Side-chain substitutions in a minibinder for a bacterial TIR domain protein

A tyrosine on one strand of the target, a bacterial TIR domain-containing protein, offered two kinds of contact: its backbone paired with a strand of a 63-residue minibinder, and its ring lay against the binder's side chains. Nearby were a loop with charged and aromatic residues and a short, largely hydrophobic helix. Every structure here was modelled, and computation, not experiment, decided whether a substitution strengthened binding, weakened it or left it alone.

Target sequence: MKRVFFSYSHADEDLRDQLEVQLSMLKRQGLIEAWHDRRIGAGNEIDGSIDVNMESSSIILLLVSPDFLASDYCYDREMTRAMERHKDGSAKVIPVILRPCDWHNAPFGKLMAVPKDGKPITMWPDPDSAFLEVARAVREVVGEASSPSLEYKAKASGHDELPVDPIEKPRSSNLRIKKEFSERDKDKFKVQTFEYMAKFFENSLDELERRNDGIECDFRQVDANRFTASIYQHGNAVARCTVFLGGDRFTGQGISFVHGETTESNSYNESISVAADEIEMYLTSFGMSAIFGGDEQKLSKQGAAELYWSLLIQPLQG

Starting binder: WELRLYLLQMTIIVDENLRTTIEAPKGYKLTERQIRKIAKFLAMITAVSEEEQVRTIKRELAK

The two are predicted to dock like this:
Amino acid sequence: MKRVFFSYSHADEDLRDQLEVQLSMLKRQGLIEAWHDRRIGAGNEIDGSIDVNMESSSIILLLVSPDFLASDYCYDREMTRAMERHKDGSAKVIPVILRPCDWHNAPFGKLMAVPKDGKPITMWPDPDSAFLEVARAVREVVGEASSPSLEYKAKASGHDELPVDPIEKPRSSNLRIKKEFSERDKDKFKVQTFEYMAKFFENSLDELERRNDGIECDFRQVDANRFTASIYQHGNAVARCTVFLGGDRFTGQGISFVHGETTESNSYNESISVAADEIEMYLTSFGMSAIFGGDEQKLSKQGAAELYWSLLIQPLQG
Amino acid sequence: WELRLYLLQMTIIVDENLRTTIEAPKGYKLTERQIRKIAKFLAMITAVSEEEQVRTIKRELAK
């Protein structure tokens, strides 16, 4: 049983959507079949009954926030029912702390919450890292696999149960020091990102071919700074891209994506550059997603790879 | 030599003299927010002010 249900307040829909993106690899790998949320159509009443999908799911993610805790439906109905199913073993409940709130006194407050230390996702400098920890916890629950994340339980229980011991060790919570990242640091991060993308694409093309009859894929590392991906449907090329690192003085600052096969480095559909703040290095994109999308986003290496992958496969997903 | 950025029905071109042109269908429109995002990018790579790039983008789309 590998069905996942999101219990969340509508105020948190954007954060739920971001989490869903991070769970997509679990779905691709066949570890989860689907994920669900409440089925509430426009103009329909909420009658207070429990959603059928919540009753049939084996994994229940409680997306915890002040709005979740304040919601009669989320707190009094869905959470209560989820905890009954957890207690009787018919479902596994995982509290996901989205935003700062007083969740330790809730009935799920004794469960191992994610992300690490119960730190709310919105307080992480890199939200993708926070969502990745949630995805890893889901993977562990689904598989009970011998995972490199064996430490999740120890860290989560030790740190998520961090009742601040204010009488033992008073200290400032403001311990951040401004960071500066050298040009060498940024260059190294850029190369590491490109190498990650190459592996990500190779693995994703292999899986796409394995799961879909009539689909054949080619990954080719052209040189240290360039790879190509091609997807064939019934022997005909239906999608191709080139991803290249650097280029000329105008494009040499980042990693570029262009549809089709090319040896040139002076054109692209999307570009990703290394940026930094006082805390960390991250990636930003420029192109379709930045211009026509919402607010500017900080991207992880995985987020950048997913962005470029989506550009390649979009024509196939119609 | 020139830089080409492909954005749906629009292509932004920066030539070797750092001059910007835009190829787009007649009547193609961008919001002010979208124009500002493009202008910010062009300002970074051409060293032409963001405000001058806003004017350039609007002129190129109006032709």
């Amino acid at each position: 049983m590998k069905r996942v249900f999101f219990s969340y307040s509508h105020a948190d829909e954007d954060l739920r959507d971001q989490l869903e993106v991070q769970l997509s690899m679990l779905k691709r790998q066949g570890l989860i079949e689907a994920w669900h949320d409440r089925r509430i159509g426009a103009g329909n009443e909420i009658d207070g009954s429990i959603d059928v999908n919540m009753e049939s799911s084996s994994i229940i993610l409680l997306l915890v926030s002040p709005d979740f805790l304040a919601s009669d439906y989320c707190y009094d109905r869905e959470m209560t029912r989820a905890m009954e199913r957890h207690k009787d073993g018919s479902a596994k409940v995982i509290p996901v702390i989205l935003r700062p709130c007083d969740w330790h006194n809730a009935p799920f407050g004794k469960l191992m919450a994610v992300p690490k230390d119960g730190k709310p996702i919105t307080m992480w400098p890199d939200p993708d890292s926070a969502f990745l920890e949630v995805a890893r916890a889901v993977r562990e629950v689904v598989g009970e696999a011998s995972s490199p994340s064996l430490e999740y339980k120890a860290k989560a229980s030790g740190h998520d149960e961090l009742p601040v011991d204010p009488i033992e060790k008073p200290r400032s919570s403001n311990l951040r020091i401004k960071k500066e990242f050298s040009e060498r640091d940024k260059d190294k991060f850029k190369v590491q990102t490109f190498e990650y993308m190459a592996k990500f694409f190779e693995n994703s093309l292999d899986e796409l071919e394995r799961r879909n009859d009539g689909i054949e894929c080619d990954f080719r590392q052209v040189d240290a700074n360039r790879f190509t991906a091609s997807i064939y449907q019934h022997g005909n090329a239906v999608a191709r891209c080139t991803v290249f690192l650097g280029g000329d003085r105008f494009t040499g600052q980042g990693i570029s994506f262009v549809h089709g096969e090319t040896t040139e480095s002076n054109s692209y559909n999307e570009s990703i550059s290394v940026a930094a703040d006082e805390i960390e290095m991250y990636l930003t994109s420029f192109g379709m997603s930045a211009i026509f999308g919402g607010d500017e986003q900080k991207l992880s290496k995985q987020g950048a790879a997913e962005l470029y992958w989506s550009l390649l496969i979009q024509p196939l997903q119609g | 030599w020139e830089l080409r950025l492909y954005l749906l029905q629009m292509t932004i071109i920066v030539d070797e003299n750092l001059r910007t042109t835009i190829e787009a269908p007649k009547g193609y429109k961008l919001t002010e927010r979208q124009i500002r995002k493009i202008a910010k990018f062009l300002a970074m790579i051409t060293a032409v002010s963001e405000e001058e790039q806003v004017r350039t983008i609007k002129r190129e789309l109006a032709k």

Residues numbered up to 63 belong to the binder, and those in the 200s to the target. The binder's first strand ran alongside N266 to N269, including that tyrosine, Y268, while its first helix met F286, I291 and F292. Each mutant was made from the incumbent, the best design so far, and compared with it.

1. Y28E replaced a binder loop tyrosine that only grazed the target's F292. The mutant was level by the score and was not kept. E28 made no lasting target contact, suggesting that this position contributed little.

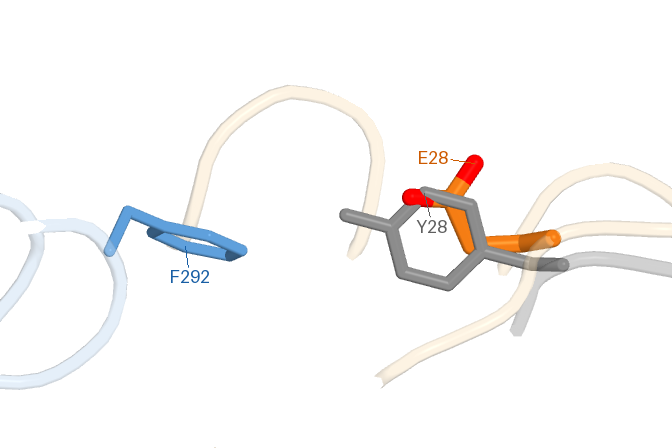
Y28E near target F292, with the old side chain in gray, the new one in orange and the target in blue. These views use one predicted model apiece and draw its polar contacts as dashes; the text goes by what most predictions agree on, which may be fewer bonds.

2. L7T changed a first-strand leucine resting on G287 and I291, and I45W enlarged a helix residue that brushed F250. The result was a predicted loss, so the incumbent stayed. No reliable bound arrangement emerged. Lost hydrophobic contact at position 7 or crowding by tryptophan could have been responsible.

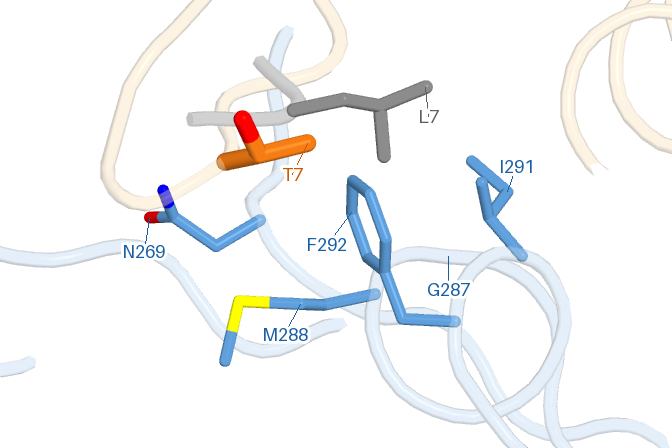
L7T with target G287, M288, I291 and F292.

3. Y6H altered a strand residue that lay against S267 and N269 and paired with the backbone of Y268, while L18D replaced a third-strand leucine touching F250. Predicted binding was essentially unchanged, and neither was retained. H6 preserved the pairing and hydrogen-bonded to S267 and N269, and D18 formed a salt bridge with R249. The polar contacts may have balanced the lost packing.

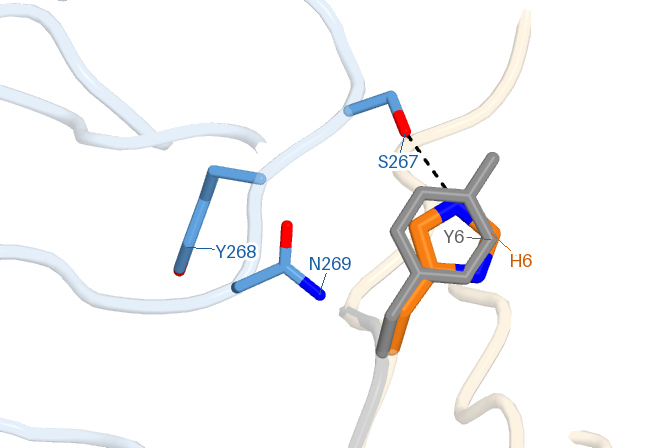
Y6H beside target S267, Y268 and N269.

4. E2T changed a loop residue whose backbone hydrogen-bonded to N266. The mutant tied with the incumbent, which remained. T2 made the same bond, as might be expected of a main-chain contact.

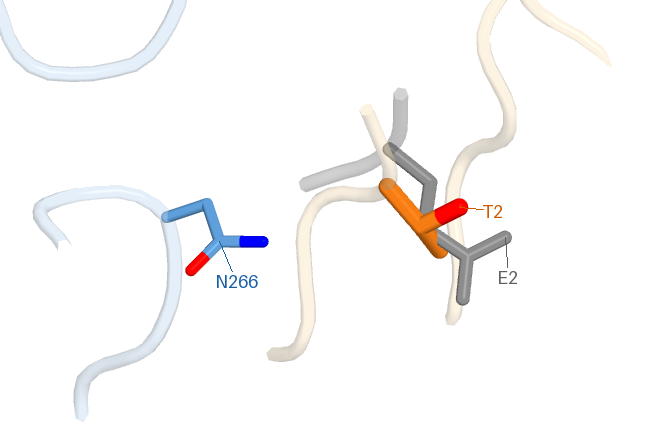
E2T next to target N266.

5. L5E and L7Y replaced two first-strand leucines, one against Y268 and F286, the other against G287 and I291. This mutant was inferior by the score and was dropped. It could not be placed on the target with confidence. Burying a charge between aromatic rings is usually costly, though the bulkier tyrosine may also have interfered.

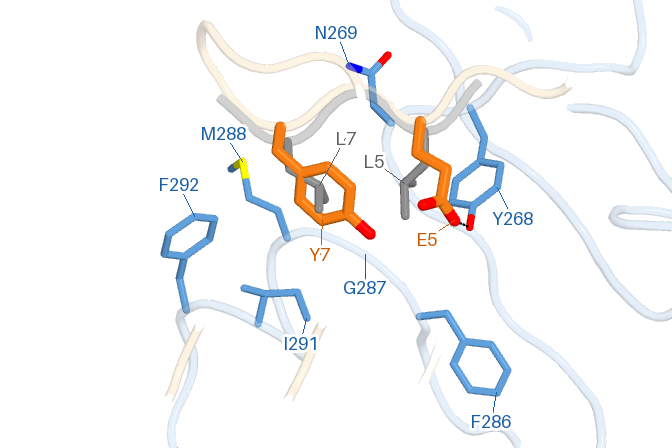
L5E and L7Y among target Y268, F286, G287 and I291.

6. L18H and L30F exchanged a strand leucine on F250 and a loop leucine on F292. With neither a predicted gain nor a loss, the incumbent stood. Each ring kept its predecessor's partner, and binder K37 added a hydrogen bond to the G293 backbone. Both sites apparently had room for a ring.

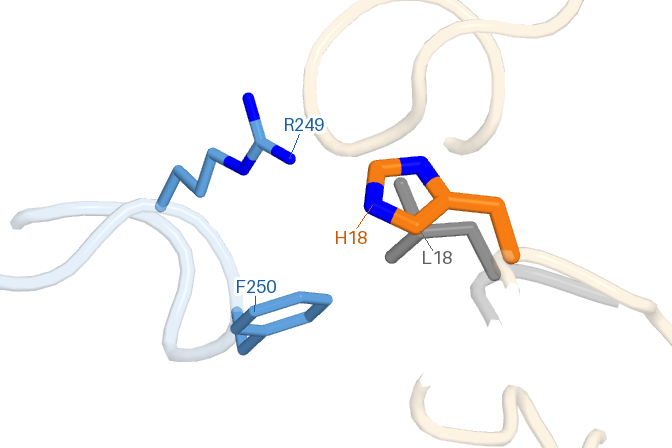
L18H near target R249 and F250, with the old binder overlaid on the new pose.

7. E2V changed the loop residue bonded to N266, and F41H changed a helix residue leaning on F286. Together they brought a predicted gain and became part of the incumbent. V2 kept the backbone bond, while H41 stayed on F286 and added a hydrogen bond to Y268. Elsewhere, binder R33 bonded to the G293 backbone, R4 lost its packing against S267, and L8 left F292. Histidine's combination of a flat ring and polar atoms was a plausible cause, but neither substitution was tested alone.

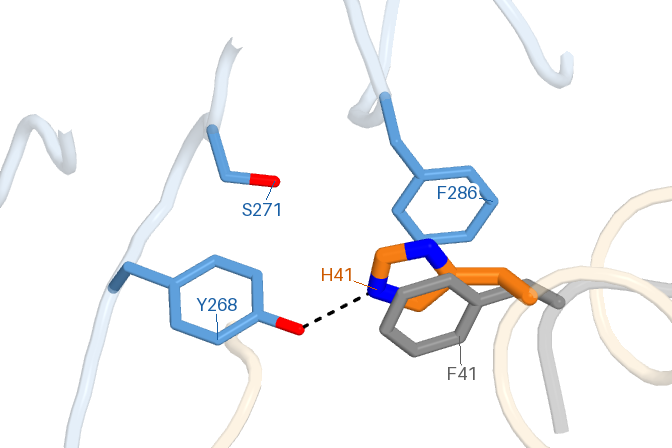
F41H with target Y268, S271 and F286.

8. L5I swapped the strand leucine against Y268 and F286 for its isomer. The predicted gain was large, and I5 was carried forward. Its partners were the same, so the contacts alone did not explain the gain. Isoleucine branches closer to the backbone and favors strands, so it may have steadied this one or fitted the two rings more closely.

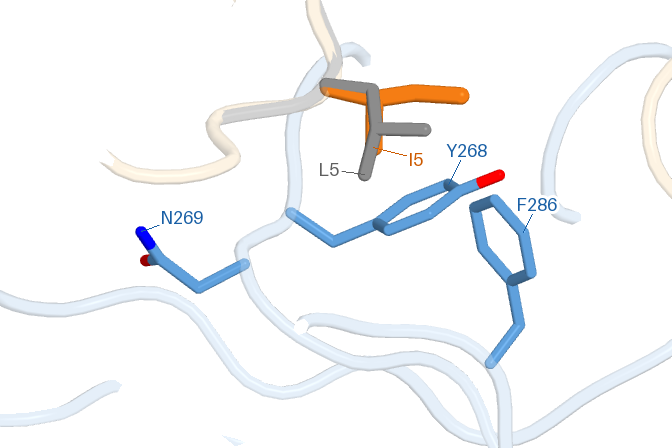
L5I beside target Y268, N269 and F286.

9. L7Y enlarged the strand leucine now touching G287, M288 and I291. R33I removed a helix arginine that bonded to the G294 backbone and formed a salt bridge with D295. Far inferior by the score, the mutant was discarded. Y7 kept M288 and I291 but lost G287, and I33 had no stable partner. Contacts of binder I5 with F286, V14 with F250 and L30 with F292 also disappeared. Tyrosine may have wedged the surfaces apart, although the missing arginine could have mattered as much.

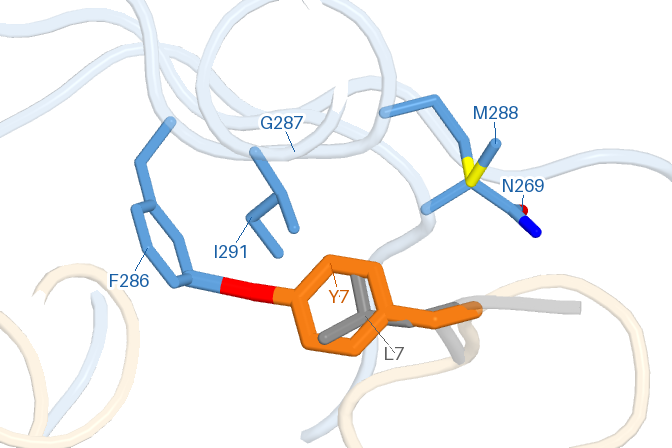
L7Y among target F286, G287, M288 and I291.

10. Y6R replaced the strand tyrosine lying along S267 to N269, and E16A shortened a loop residue that scarcely reached R249. The score hardly moved, and the incumbent held. R6 maintained the Y268 pairing and hydrogen-bonded to S267 and N269, while backbone bonds appeared from A16 to R249 and from R4 to S267. Such bonds may have merely replaced bonds to water.

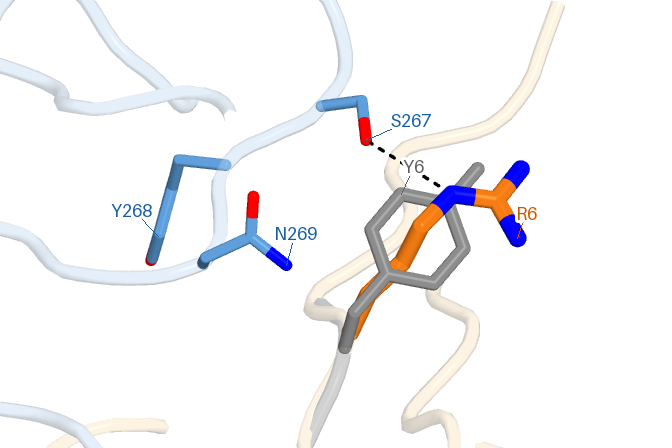
Y6R alongside target S267, Y268 and N269.

11. L18D, this time alone, replaced the third-strand leucine on F250. The mutant was superior by the score and became the incumbent. D18 formed a salt bridge with R249, while binder W1 and V2 lost contacts with N266. Charge pairing probably helped. The same bridge had accompanied a tie in mutant 3, so either Y6H had offset it or its value depended on the substitutions adopted since.

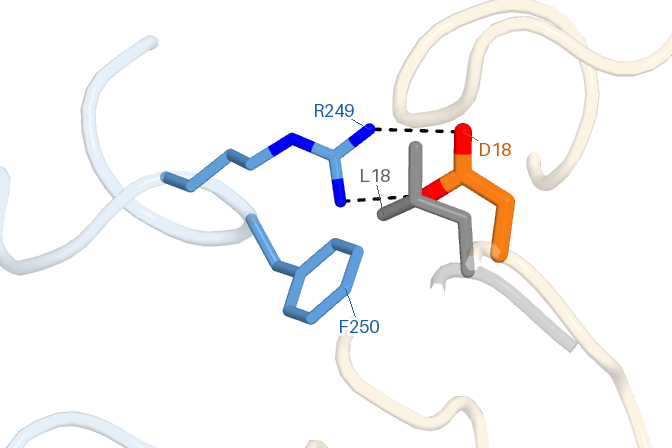
L18D with target R249 and F250.

12. I5K put a charge at the strand position against Y268 and F286, and I38V trimmed a helix residue touching F286 and I291. A large predicted loss followed, and both were rejected. The binder sat differently, with K5 making no consistent contact and V38 reaching only F286. As in mutant 5, a charge probably suited the aromatic patch poorly, but again a second substitution clouded the cause.

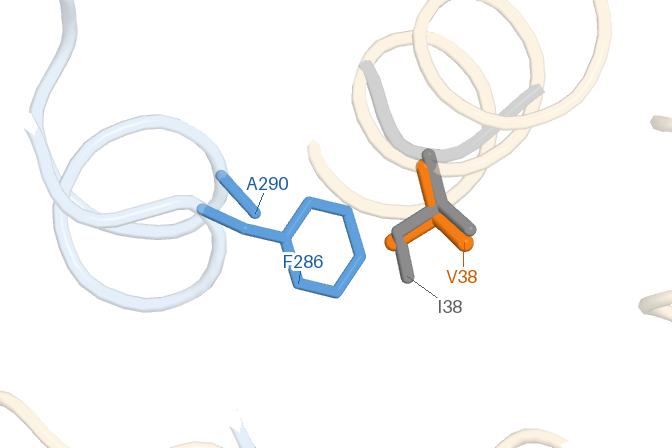
I38V near target F286 and A290, with the old binder overlaid on the new pose.

13. W1S replaced the terminal tryptophan, by then resting on R249, and L8G removed a loop side chain lying on M288. The pair gave a predicted gain and was kept. S1 hydrogen-bonded to D248, and G8 only skimmed M288. Binder L7 also reached F286, and the E16 backbone bonded to R249. Less bulk at the strand's ends may have let it settle, though the two effects could not be separated.

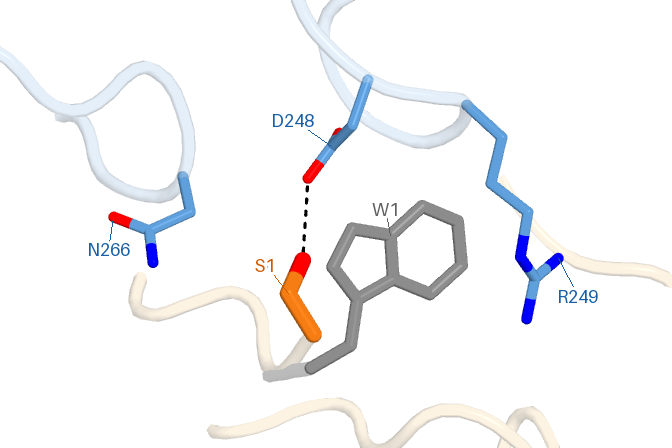
W1S with target D248, R249 and N266.

14. R4K changed a strand residue paired with the backbones of N266 and Y268. It was even by the score, so R4 stayed. Lysine preserved both the pairing and the charge, which likely explained the tie.

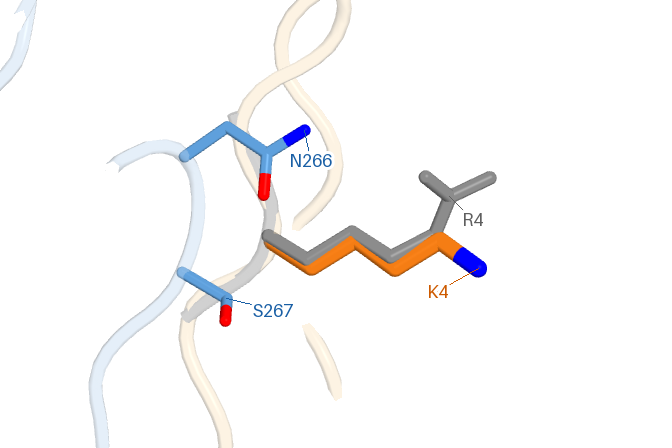
R4K beside target N266 and S267.

15. Y6M replaced the tyrosine that covered S267 and N269 and paired with Y268. Predicted binding held steady, and the incumbent was retained. M6 lay against all three, kept the pairing and added a backbone bond to N269. As with histidine and arginine here, the main chain seemed to matter most.

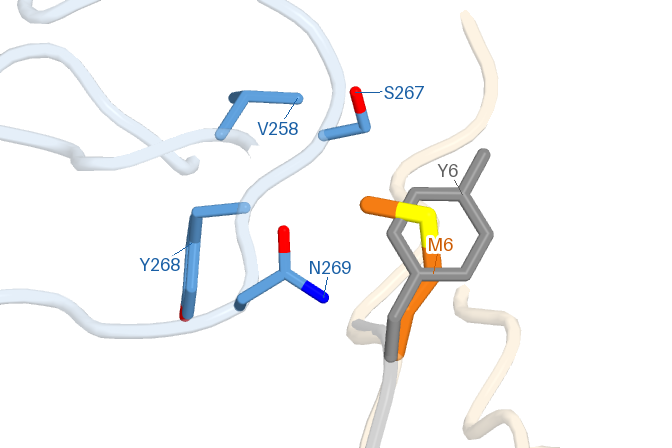
Y6M with target V258, S267, Y268 and N269.

16. T46G stripped the side chain from a loop residue at the fringe of F250. The outcome was another tie, leaving T46 in place. G46 had no persistent contact, and there had probably been little to lose.

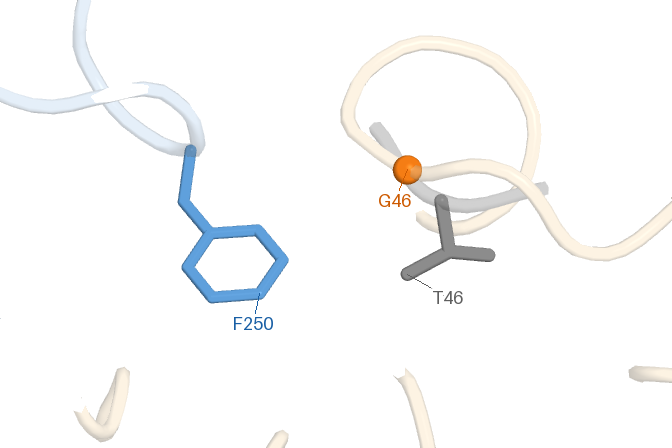
T46G near target F250.

17. L3H replaced a first-strand leucine nestled among F250, N266 and Y268. The mutant was inferior by the score and was set aside. Yet H3 kept those partners, touched S267 and bonded to the N266 backbone, while binder I45 gained contact with F250. The added contacts did not account for the loss; partly burying a polar ring may have cost more than they returned.

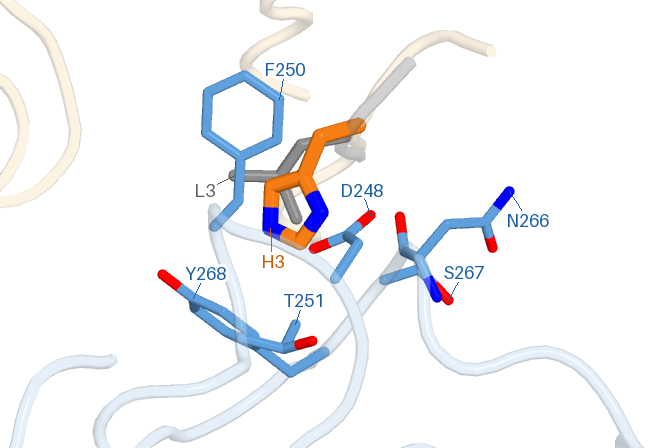
L3H among target F250, N266, S267 and Y268.

The best design overall was mutant 13, carrying W1S, E2V, L5I, L8G, L18D and F41H. It was far superior to the start by the score, and its interface was predicted with confidence.

Final binder: SVLRIYLGQMTIIVDENDRTTIEAPKGYKLTERQIRKIAKHLAMITAVSEEEQVRTIKRELAK

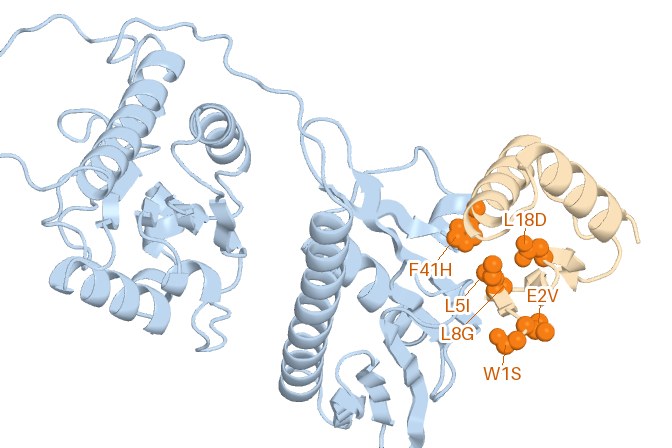
The final complex, with the target in pale blue, the binder in pale orange and side chains that differ from the start as orange spheres.

Against this target, the predictions favored a binder strand whose backbone paired with N266 and Y268 through positions 4 and 6, where the side chains could vary. Between and beside them, they favored aliphatic residues: leucine at 3 for F250 and Y268, leucine at 7 for F286, G287 and I291, and especially isoleucine at 5 for Y268 and F286. Binder L30, Q34 and I38 covered the hydrophobic helix at I291 and F292, while R33 and K37 bonded to the backbone just beyond it.

Around that core, the favored design had aspartate at 18 facing R249, histidine at 41 spanning Y268 and F286, and small residues at 1 and 8, although only the aspartate was tested alone. The predictions argued against histidine at 3 and, on the evidence of double mutants, against a charge at 5 or threonine or tyrosine at 7. Removing R33 or shortening I38 also accompanied large predicted losses and deserves caution.